Biochemist: The site on this DUF1573 domain-containing protein is mostly strands, where greasy side chains sit among lysines, glutamines and serines, beside a loop bearing a tryptophan. How does a nanobody cover the nonpolar patches while giving the polar groups partners in place of water?

The target is: MMKFEQTSSDFGEVAQGEKVVLFYTFENAGGSDLVIYEAIPSCGCTSPKFDESPVKPGEKRTVEVTFDSDGWSGKQQKSITFKTNGVPDYTTILLSGTVN

The starting nanobody is: QVQLVESGGGSVQPGGSLRLSCVVSGYTFSIVDIGWFRQVPGKGLEWVSGIIRKLGVTYYADSVKGRFTISQDNAKNTVYLQMNSLKPEDTAMYYCAADPGEPPYGNGSDYWGKGTQVTVSS

A model of the two together, with the target as the first chain:
Amino acid sequence: MMKFEQTSSDFGEVAQGEKVVLFYTFENAGGSDLVIYEAIPSCGCTSPKFDESPVKPGEKRTVEVTFDSDGWSGKQQKSITFKTNGVPDYTTILLSGTVN
Amino acid sequence: QVQLVESGGGSVQPGGSLRLSCVVSGYTFSIVDIGWFRQVPGKGLEWVSGIIRKLGVTYYADSVKGRFTISQDNAKNTVYLQMNSLKPEDTAMYYCAADPGEPPYGNGSDYWGKGTQVTVSS
């Protein structure tokens, strides 16, 4: 089971064109190795970066998420969905904020 | 032009239930995410729940997990938020929002409804 410490983060307000970097910590709360098959962002503006090797039971890892605000304005909600061998097989995190 | 219209708000006592609706018009349902946010006057927006439409994946803020359920009816272009075991802390204006996945043509803005009020008080 891929268990995030926080499902969502608010990046506040940024000027258009700025890149927002956020960090999400997760744990493999299951009893066997967690394998992440895919990380599916809601748009190409959002990029996850993480160690893709199998995650041992109880191990914690960090996902670095970059949101490129170029081409966006106003209030935002963006997501990343991870497909894994766990139960549930999909886990989603959200970032939100405002681009001025 | 995409429009989102919320409905289903109202007043209930603690422990009660309400079902909110978000009807999406003017756009094919290629929208990637639809979510619910809420706001208490004088405070910032709080994310509540979301659904990844093509995958059917639902996800929730910790404060509502186990009490709220998001669902969709694609035939009606509608997303629902079933709110059970309501608490006074759930009192807020509830907004639905849609992420088009790519910047909308020329502007790059997510779509937001005007909100529906939920009041939980004894």

Structural biologist: Every structure and binding change here is a computer prediction, not an observation. Numbering is sequential along each chain, not by an antibody scheme. The binder's framework residues F37, L45, W47 and W112 lie against the strands, and CDR2 covers target Y90, T92 and L94. CDR3 rests on target W72 and pairs its D99 and D110 with target K78. Each trial is compared with the working design, the best so far.

Biochemist: What does S109L do?

Structural biologist: Binder S109, in CDR3, only grazes target W72 and S73. Leucine brings a large predicted loss. The variant has no reliable placement on the target, so I can only infer that the loop has trouble accommodating a bulky, greasy side chain here.

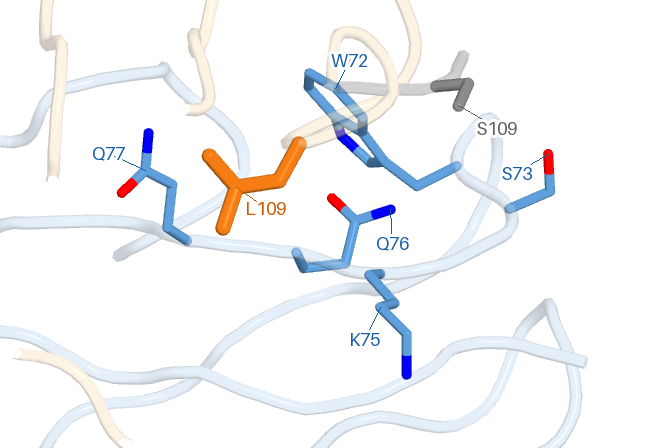
S109L near target W72 and S73, with the old side chain gray, the new one orange and target residues blue. Dashes in these pictures mark polar contacts in a single prediction; the discussion ignores those that don't recur across predictions.

Biochemist: And Y59I, in CDR2?

Structural biologist: The tyrosine lies against target T92 and L94, and replacing it gives a predicted loss. Isoleucine reaches only T92. Binder L45 gains a backbone hydrogen bond to target D10 and binder L55 meets target T81, but binder A97 loses its bond to target Q77. A broad ring probably spans this patch better.

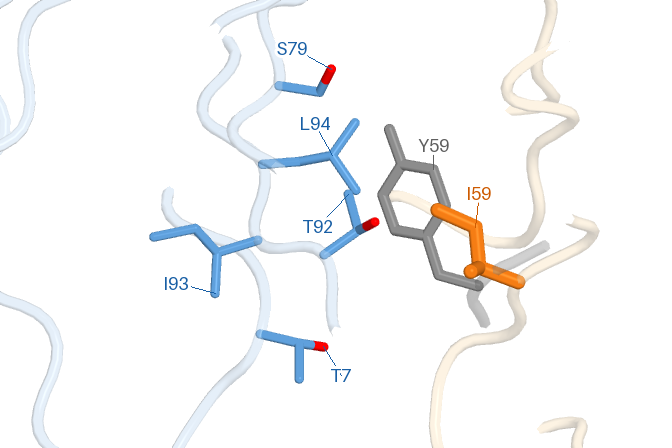
Y59I with target T92, I93 and L94.

Biochemist: What about E102M?

Structural biologist: This CDR3 glutamate makes only glancing contact with target C43 and W72. The predicted loss is large, with no dependable binding pose. Such sparse contacts don't explain it, though the charge may matter.

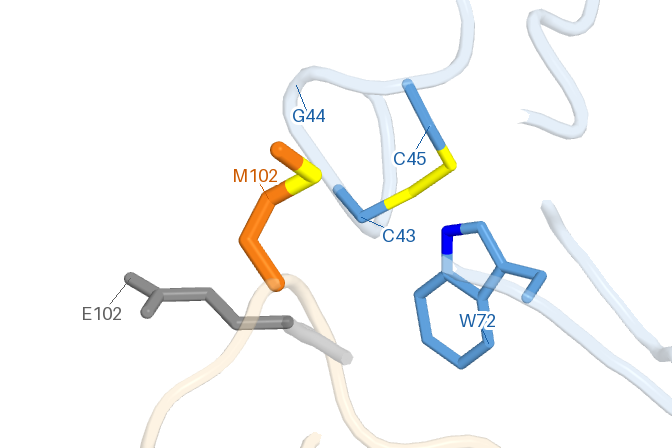
E102M with target C43, C45 and W72.

Biochemist: How do I34S and G108S fare together?

Structural biologist: I34 in CDR1 brushes target Q77, while G108 in CDR3 bonds backbone to backbone with target S73. Predicted binding is essentially unchanged, and neither substitution is kept. Binder S108 retains that hydrogen bond and leans on target W72, but binder A97 loses its bond to target Q77. The effects may cancel.

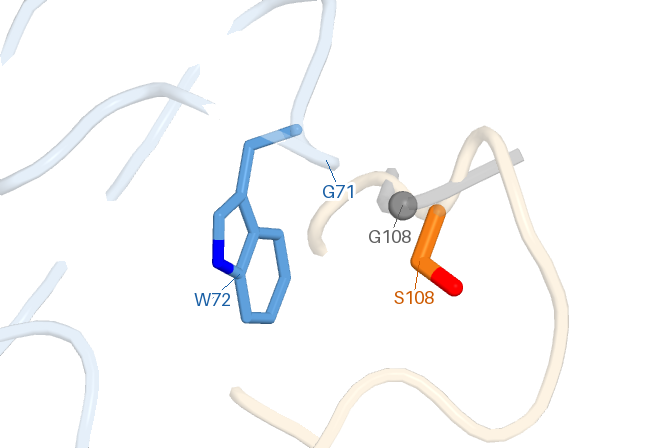
G108S with target G71 and W72.

Biochemist: And D33G with Y59W?

Structural biologist: D33 in CDR1 hydrogen-bonds to target S79, and binder Y59 covers target T92 and L94. The prediction comes out about level, so the working design stays. Tryptophan covers both residues, consistent with a preference for an aromatic ring, while glycine makes no lasting contact. Binder D110 adds packing against target Q77, and binder W112 loses its bond to the backbone of target K75.

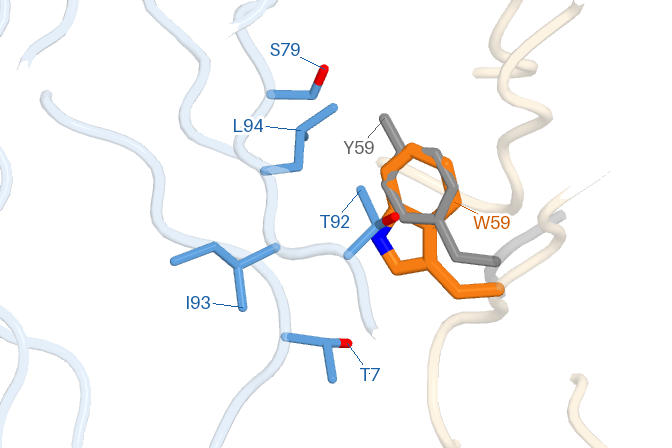
Y59W with target T92, I93 and L94.

Biochemist: What happens with A98L and S109T?

Structural biologist: Both sit in CDR3, A98 lightly touching target Q77 and S109 skimming target W72 and S73. The pair gives a predicted loss. Leucine finds no steady partner, and threonine stays peripheral. Binder L45 leaves target K75, and binder D110 loses its salt bridge to target K78. Added bulk from either substitution may shift the loop.

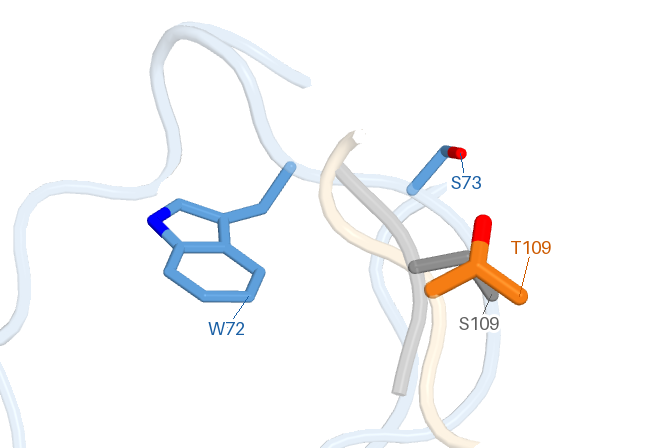
S109T with target W72 and S73.

Biochemist: How about I34A with G101N?

Structural biologist: Binder I34 grazes target Q77, and G101 in CDR3 sits at the edge of target S42, C43 and W72. A large predicted loss follows, and the pose becomes uncertain. Alanine might underfill the nanobody's core, or asparagine might crowd the loop; this trial cannot separate them.

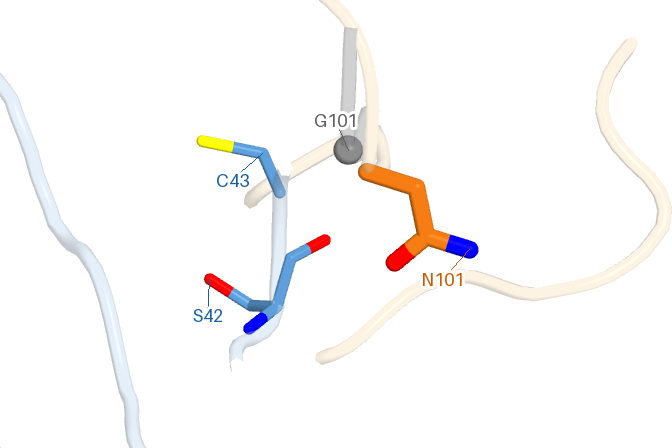
G101N with target S42 and C43.

Biochemist: What does Y59L give?

Structural biologist: It replaces the CDR2 ring resting on target T92 and L94, at a large predicted loss. No trustworthy pose emerges. Taken with isoleucine and tryptophan, leucine suggests that hydrophobicity alone is insufficient and that a wide, flat face suits these strands.

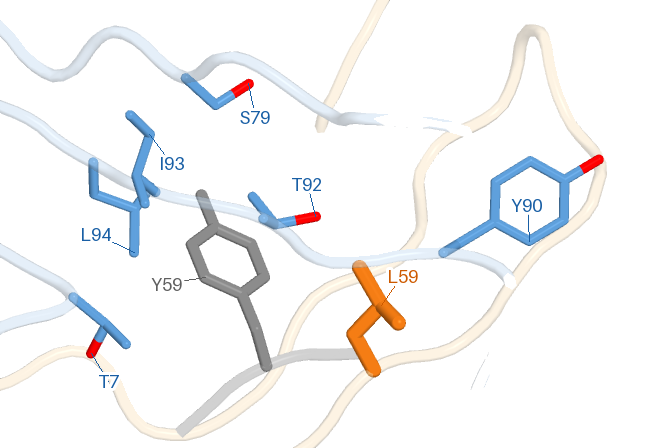
Y59L with target Y90, T92 and L94.

Biochemist: And V57A with D110T?

Structural biologist: V57 in CDR2 presses against target Y90. D110 in CDR3 touches target Q76, hydrogen-bonds to the backbone of target Q77 and forms a salt bridge with target K78. Here the predicted loss is large, and the binder cannot be placed reliably. Trimming a nonpolar contact or removing a charge pair could each be responsible.

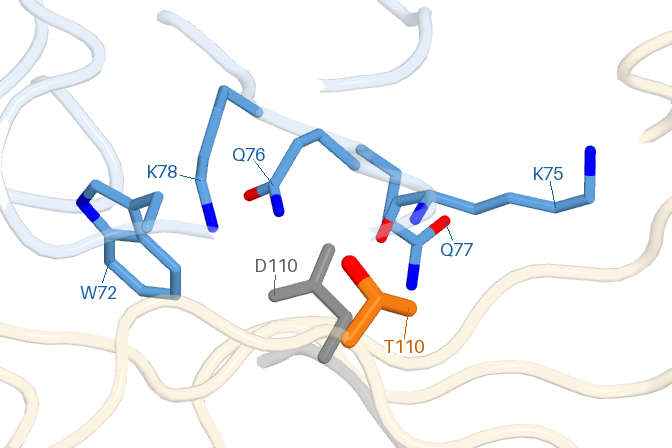
D110T with target Q76, Q77 and K78.

Biochemist: What comes of E102N?

Structural biologist: The binder's glutamate, on the fringe of target C43 and W72, becomes a shorter, neutral amide. That brings a large predicted loss and no settled pose. Polarity alone apparently cannot stand in for glutamate's charge or reach.

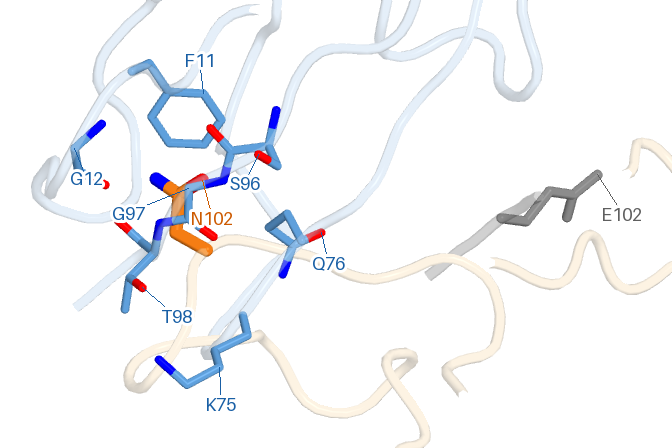
E102N with target K75, Q76 and S96.

Biochemist: What about P103S and P104F, in CDR3?

Structural biologist: Binder P103 nestles against target G71 and W72, whereas its neighbor P104 has no consistent partner. Predicted binding hardly moves, and the pair is not adopted. Serine keeps the contact with target W72 but not G71, and phenylalanine finds nothing steady to touch. Neither proline ring seems essential.

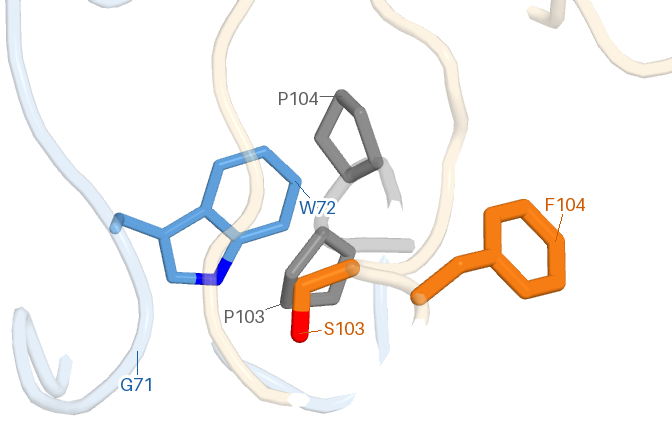
P103S and P104F with target G71 and W72.

Biochemist: And D99L with P100K?

Structural biologist: In CDR3, D99 hydrogen-bonds to target S42 and lies against target K78 in a salt bridge, while P100 rests on target W72. The result is a large predicted loss, without a credible pose. Removing an acid and adding a base near the target's lysine is plausibly unfavorable, though neither substitution is tested alone.

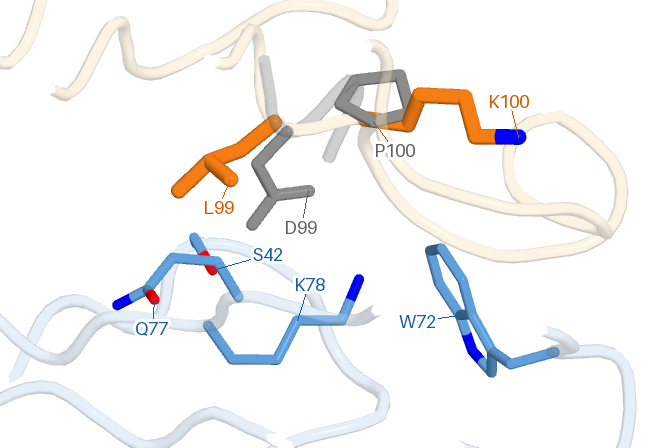
D99L and P100K with target S42, W72 and K78.

Biochemist: How does E102Y do?

Structural biologist: An aromatic ring replaces the binder acid that brushes target C43 and W72. It too gives a large predicted loss. With the pose unresolved, nothing suggests that stacking on the target's tryptophan compensates for the missing carboxylate.

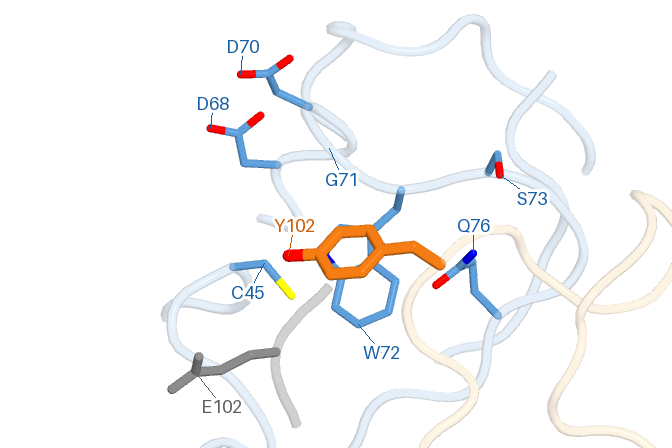
E102Y with target D70, G71 and W72.

Biochemist: And E102I?

Structural biologist: The same glutamate, just within reach of target C43 and W72, becomes branched and nonpolar. Again the predicted loss is large and the placement unreliable. Four different neutral replacements now agree, so I suspect the charge supports the loop's shape or its attraction to the target.

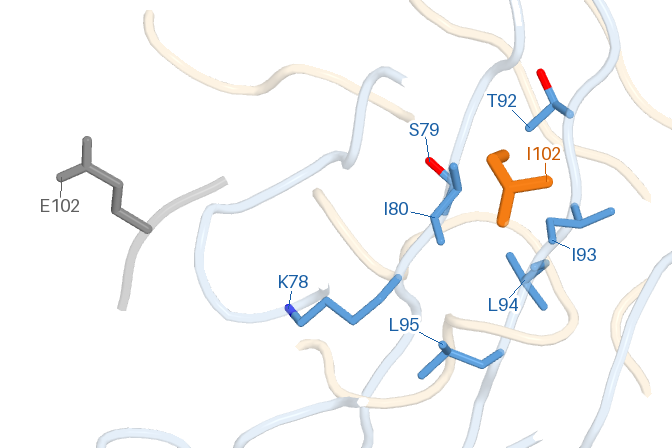
E102I with target K78, S79 and L94.

Biochemist: What does V57Q do in CDR2?

Structural biologist: The valine sits against target Y90. Glutamine produces a large predicted loss, leaving no pose firm enough to read. A compact nonpolar group probably suits that ring better than a flexible amide that needs hydrogen-bond partners.

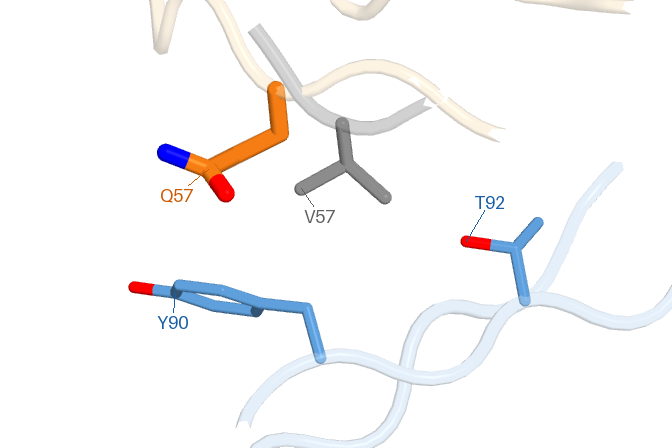
V57Q with target Y90 and T92.

Biochemist: What about P100Y with G108R?

Structural biologist: Binder P100 contacts target W72, and binder G108 shares a backbone hydrogen bond with target S73. Together the substitutions cause a large predicted loss, and the new contacts are uncertain. Tyrosine may disturb a turn that proline braces, or arginine may be unwelcome near the target's lysines.

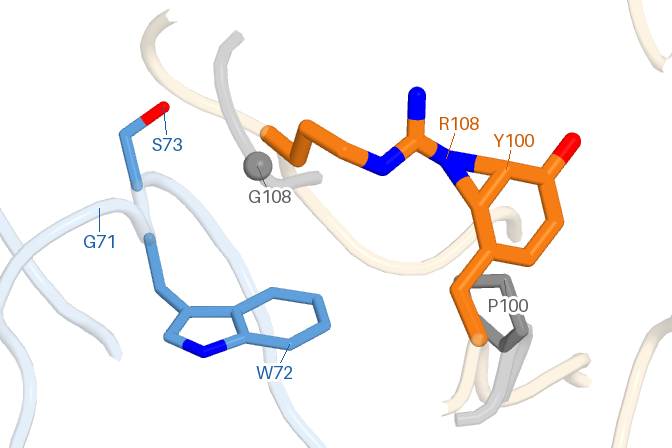
G108R and P100Y with target G71, W72 and S73.

Biochemist: And E102I combined with S109A?

Structural biologist: Both CDR3 residues skim target W72, with E102 also near target C43 and S109 near target S73. This is a large predicted loss with no convincing pose. E102I does that alone, so we learn little about the alanine. The working design is still the starting sequence.

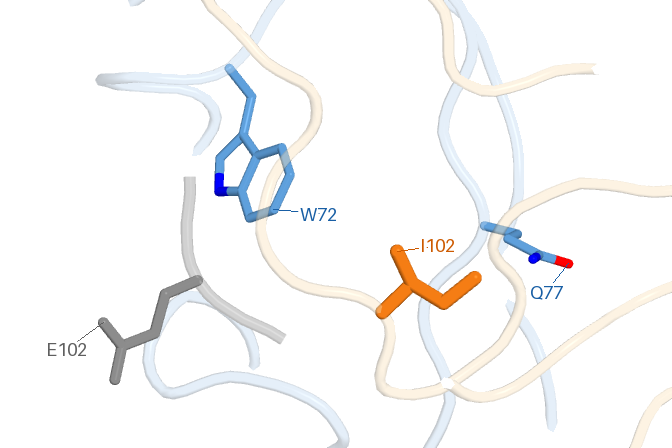
E102I with target W72 and Q77.

Biochemist: How does I52V fare?

Structural biologist: I52 in CDR2 lightly touches target S79, T81 and T92. Valine yields a predicted gain and enters the working design. Its own contacts remain marginal, but binder L55 now meets target T81, and binder Y59 reaches target I93. Removing one carbon may let its neighbors settle against the strands.

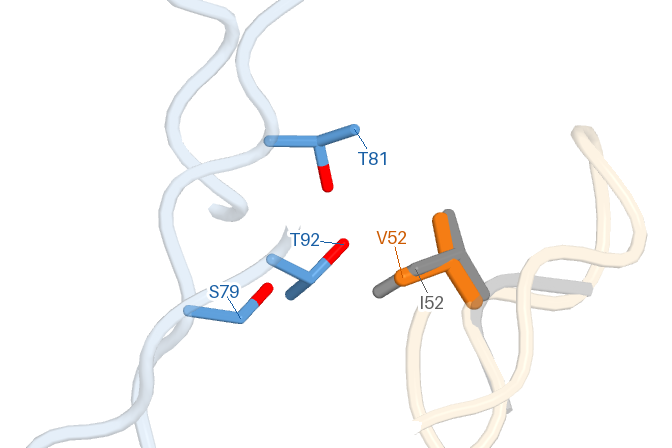
I52V with target S79, T81 and T92.

Biochemist: What do G101S and G108E do on that background?

Structural biologist: Binder G101 grazes target S42, C43 and W72, and in this design binder G108 makes backbone hydrogen bonds with target G71 and S73. The pair brings a predicted gain, and both are kept. Serine stays peripheral. Glutamate lies against target S73, bonds to its backbone and also hydrogen-bonds to target Q76.

Elsewhere, binder D99 gains packing against target Q77, and binder P103 against target G71. The two contacts that came with I52V disappear, as does one between binder E102 and target C43. The new bond to target Q76 is a plausible reason for the gain, but neither substitution is isolated.

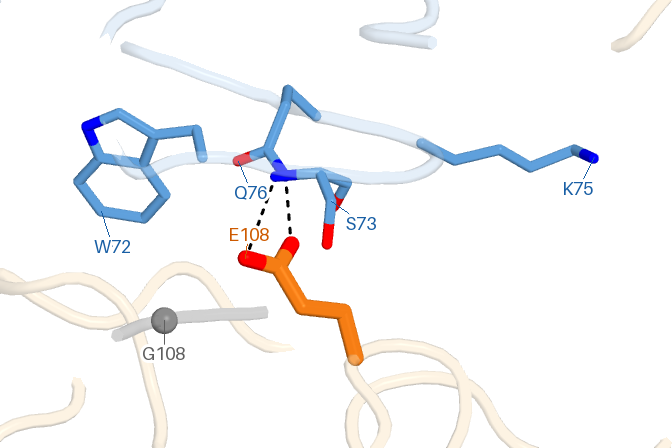
G108E with target W72, S73, K75 and Q76.

Biochemist: Which design comes out best overall?

Structural biologist: The one carrying I52V, G101S and G108E. It shows a large predicted gain over the start, with moderate confidence in the modelled interface.

Its sequence is: QVQLVESGGGSVQPGGSLRLSCVVSGYTFSIVDIGWFRQVPGKGLEWVSGIVRKLGVTYYADSVKGRFTISQDNAKNTVYLQMNSLKPEDTAMYYCAADPSEPPYGNESDYWGKGTQVTVSS

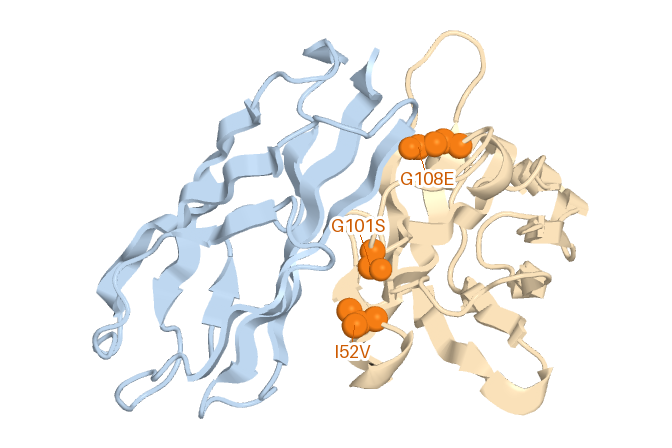
The whole final complex, with the target pale blue, the binder pale orange and side chains that differ from the start as orange spheres.

Biochemist: So what does this target want from a binder?

Structural biologist: The predictions favor nonpolar cover over the strands. In the framework, F37 lies on target Q77, L45 and W112 on target K75, and W47 on target T7, S8 and L94. In CDR2, they favor valine at 52, aliphatic L55 and V57 against target Y90, and an aromatic ring at 59 across target T92 and L94.

They also favor partners for the polar groups: binder D99 for target S42 and K78, and binder E108, accompanied by S101, for target S73 and Q76. Binder D33 bonds to target S79 and the backbone of binder A97 to target Q77, while binder P100 and P103 cover target W72. Of these, D33 and P103 appear replaceable, at least in the pairs tried.

On the binder, the predictions argue against aliphatic replacements at 59, glutamine at 57, bulk at 109 and neutral residues at 102, however little that glutamate touches. More tentatively, since the evidence comes from paired substitutions, they discourage adding positive charge to CDR3 or removing its aspartates, although D110 is no longer among the final design's main contacts.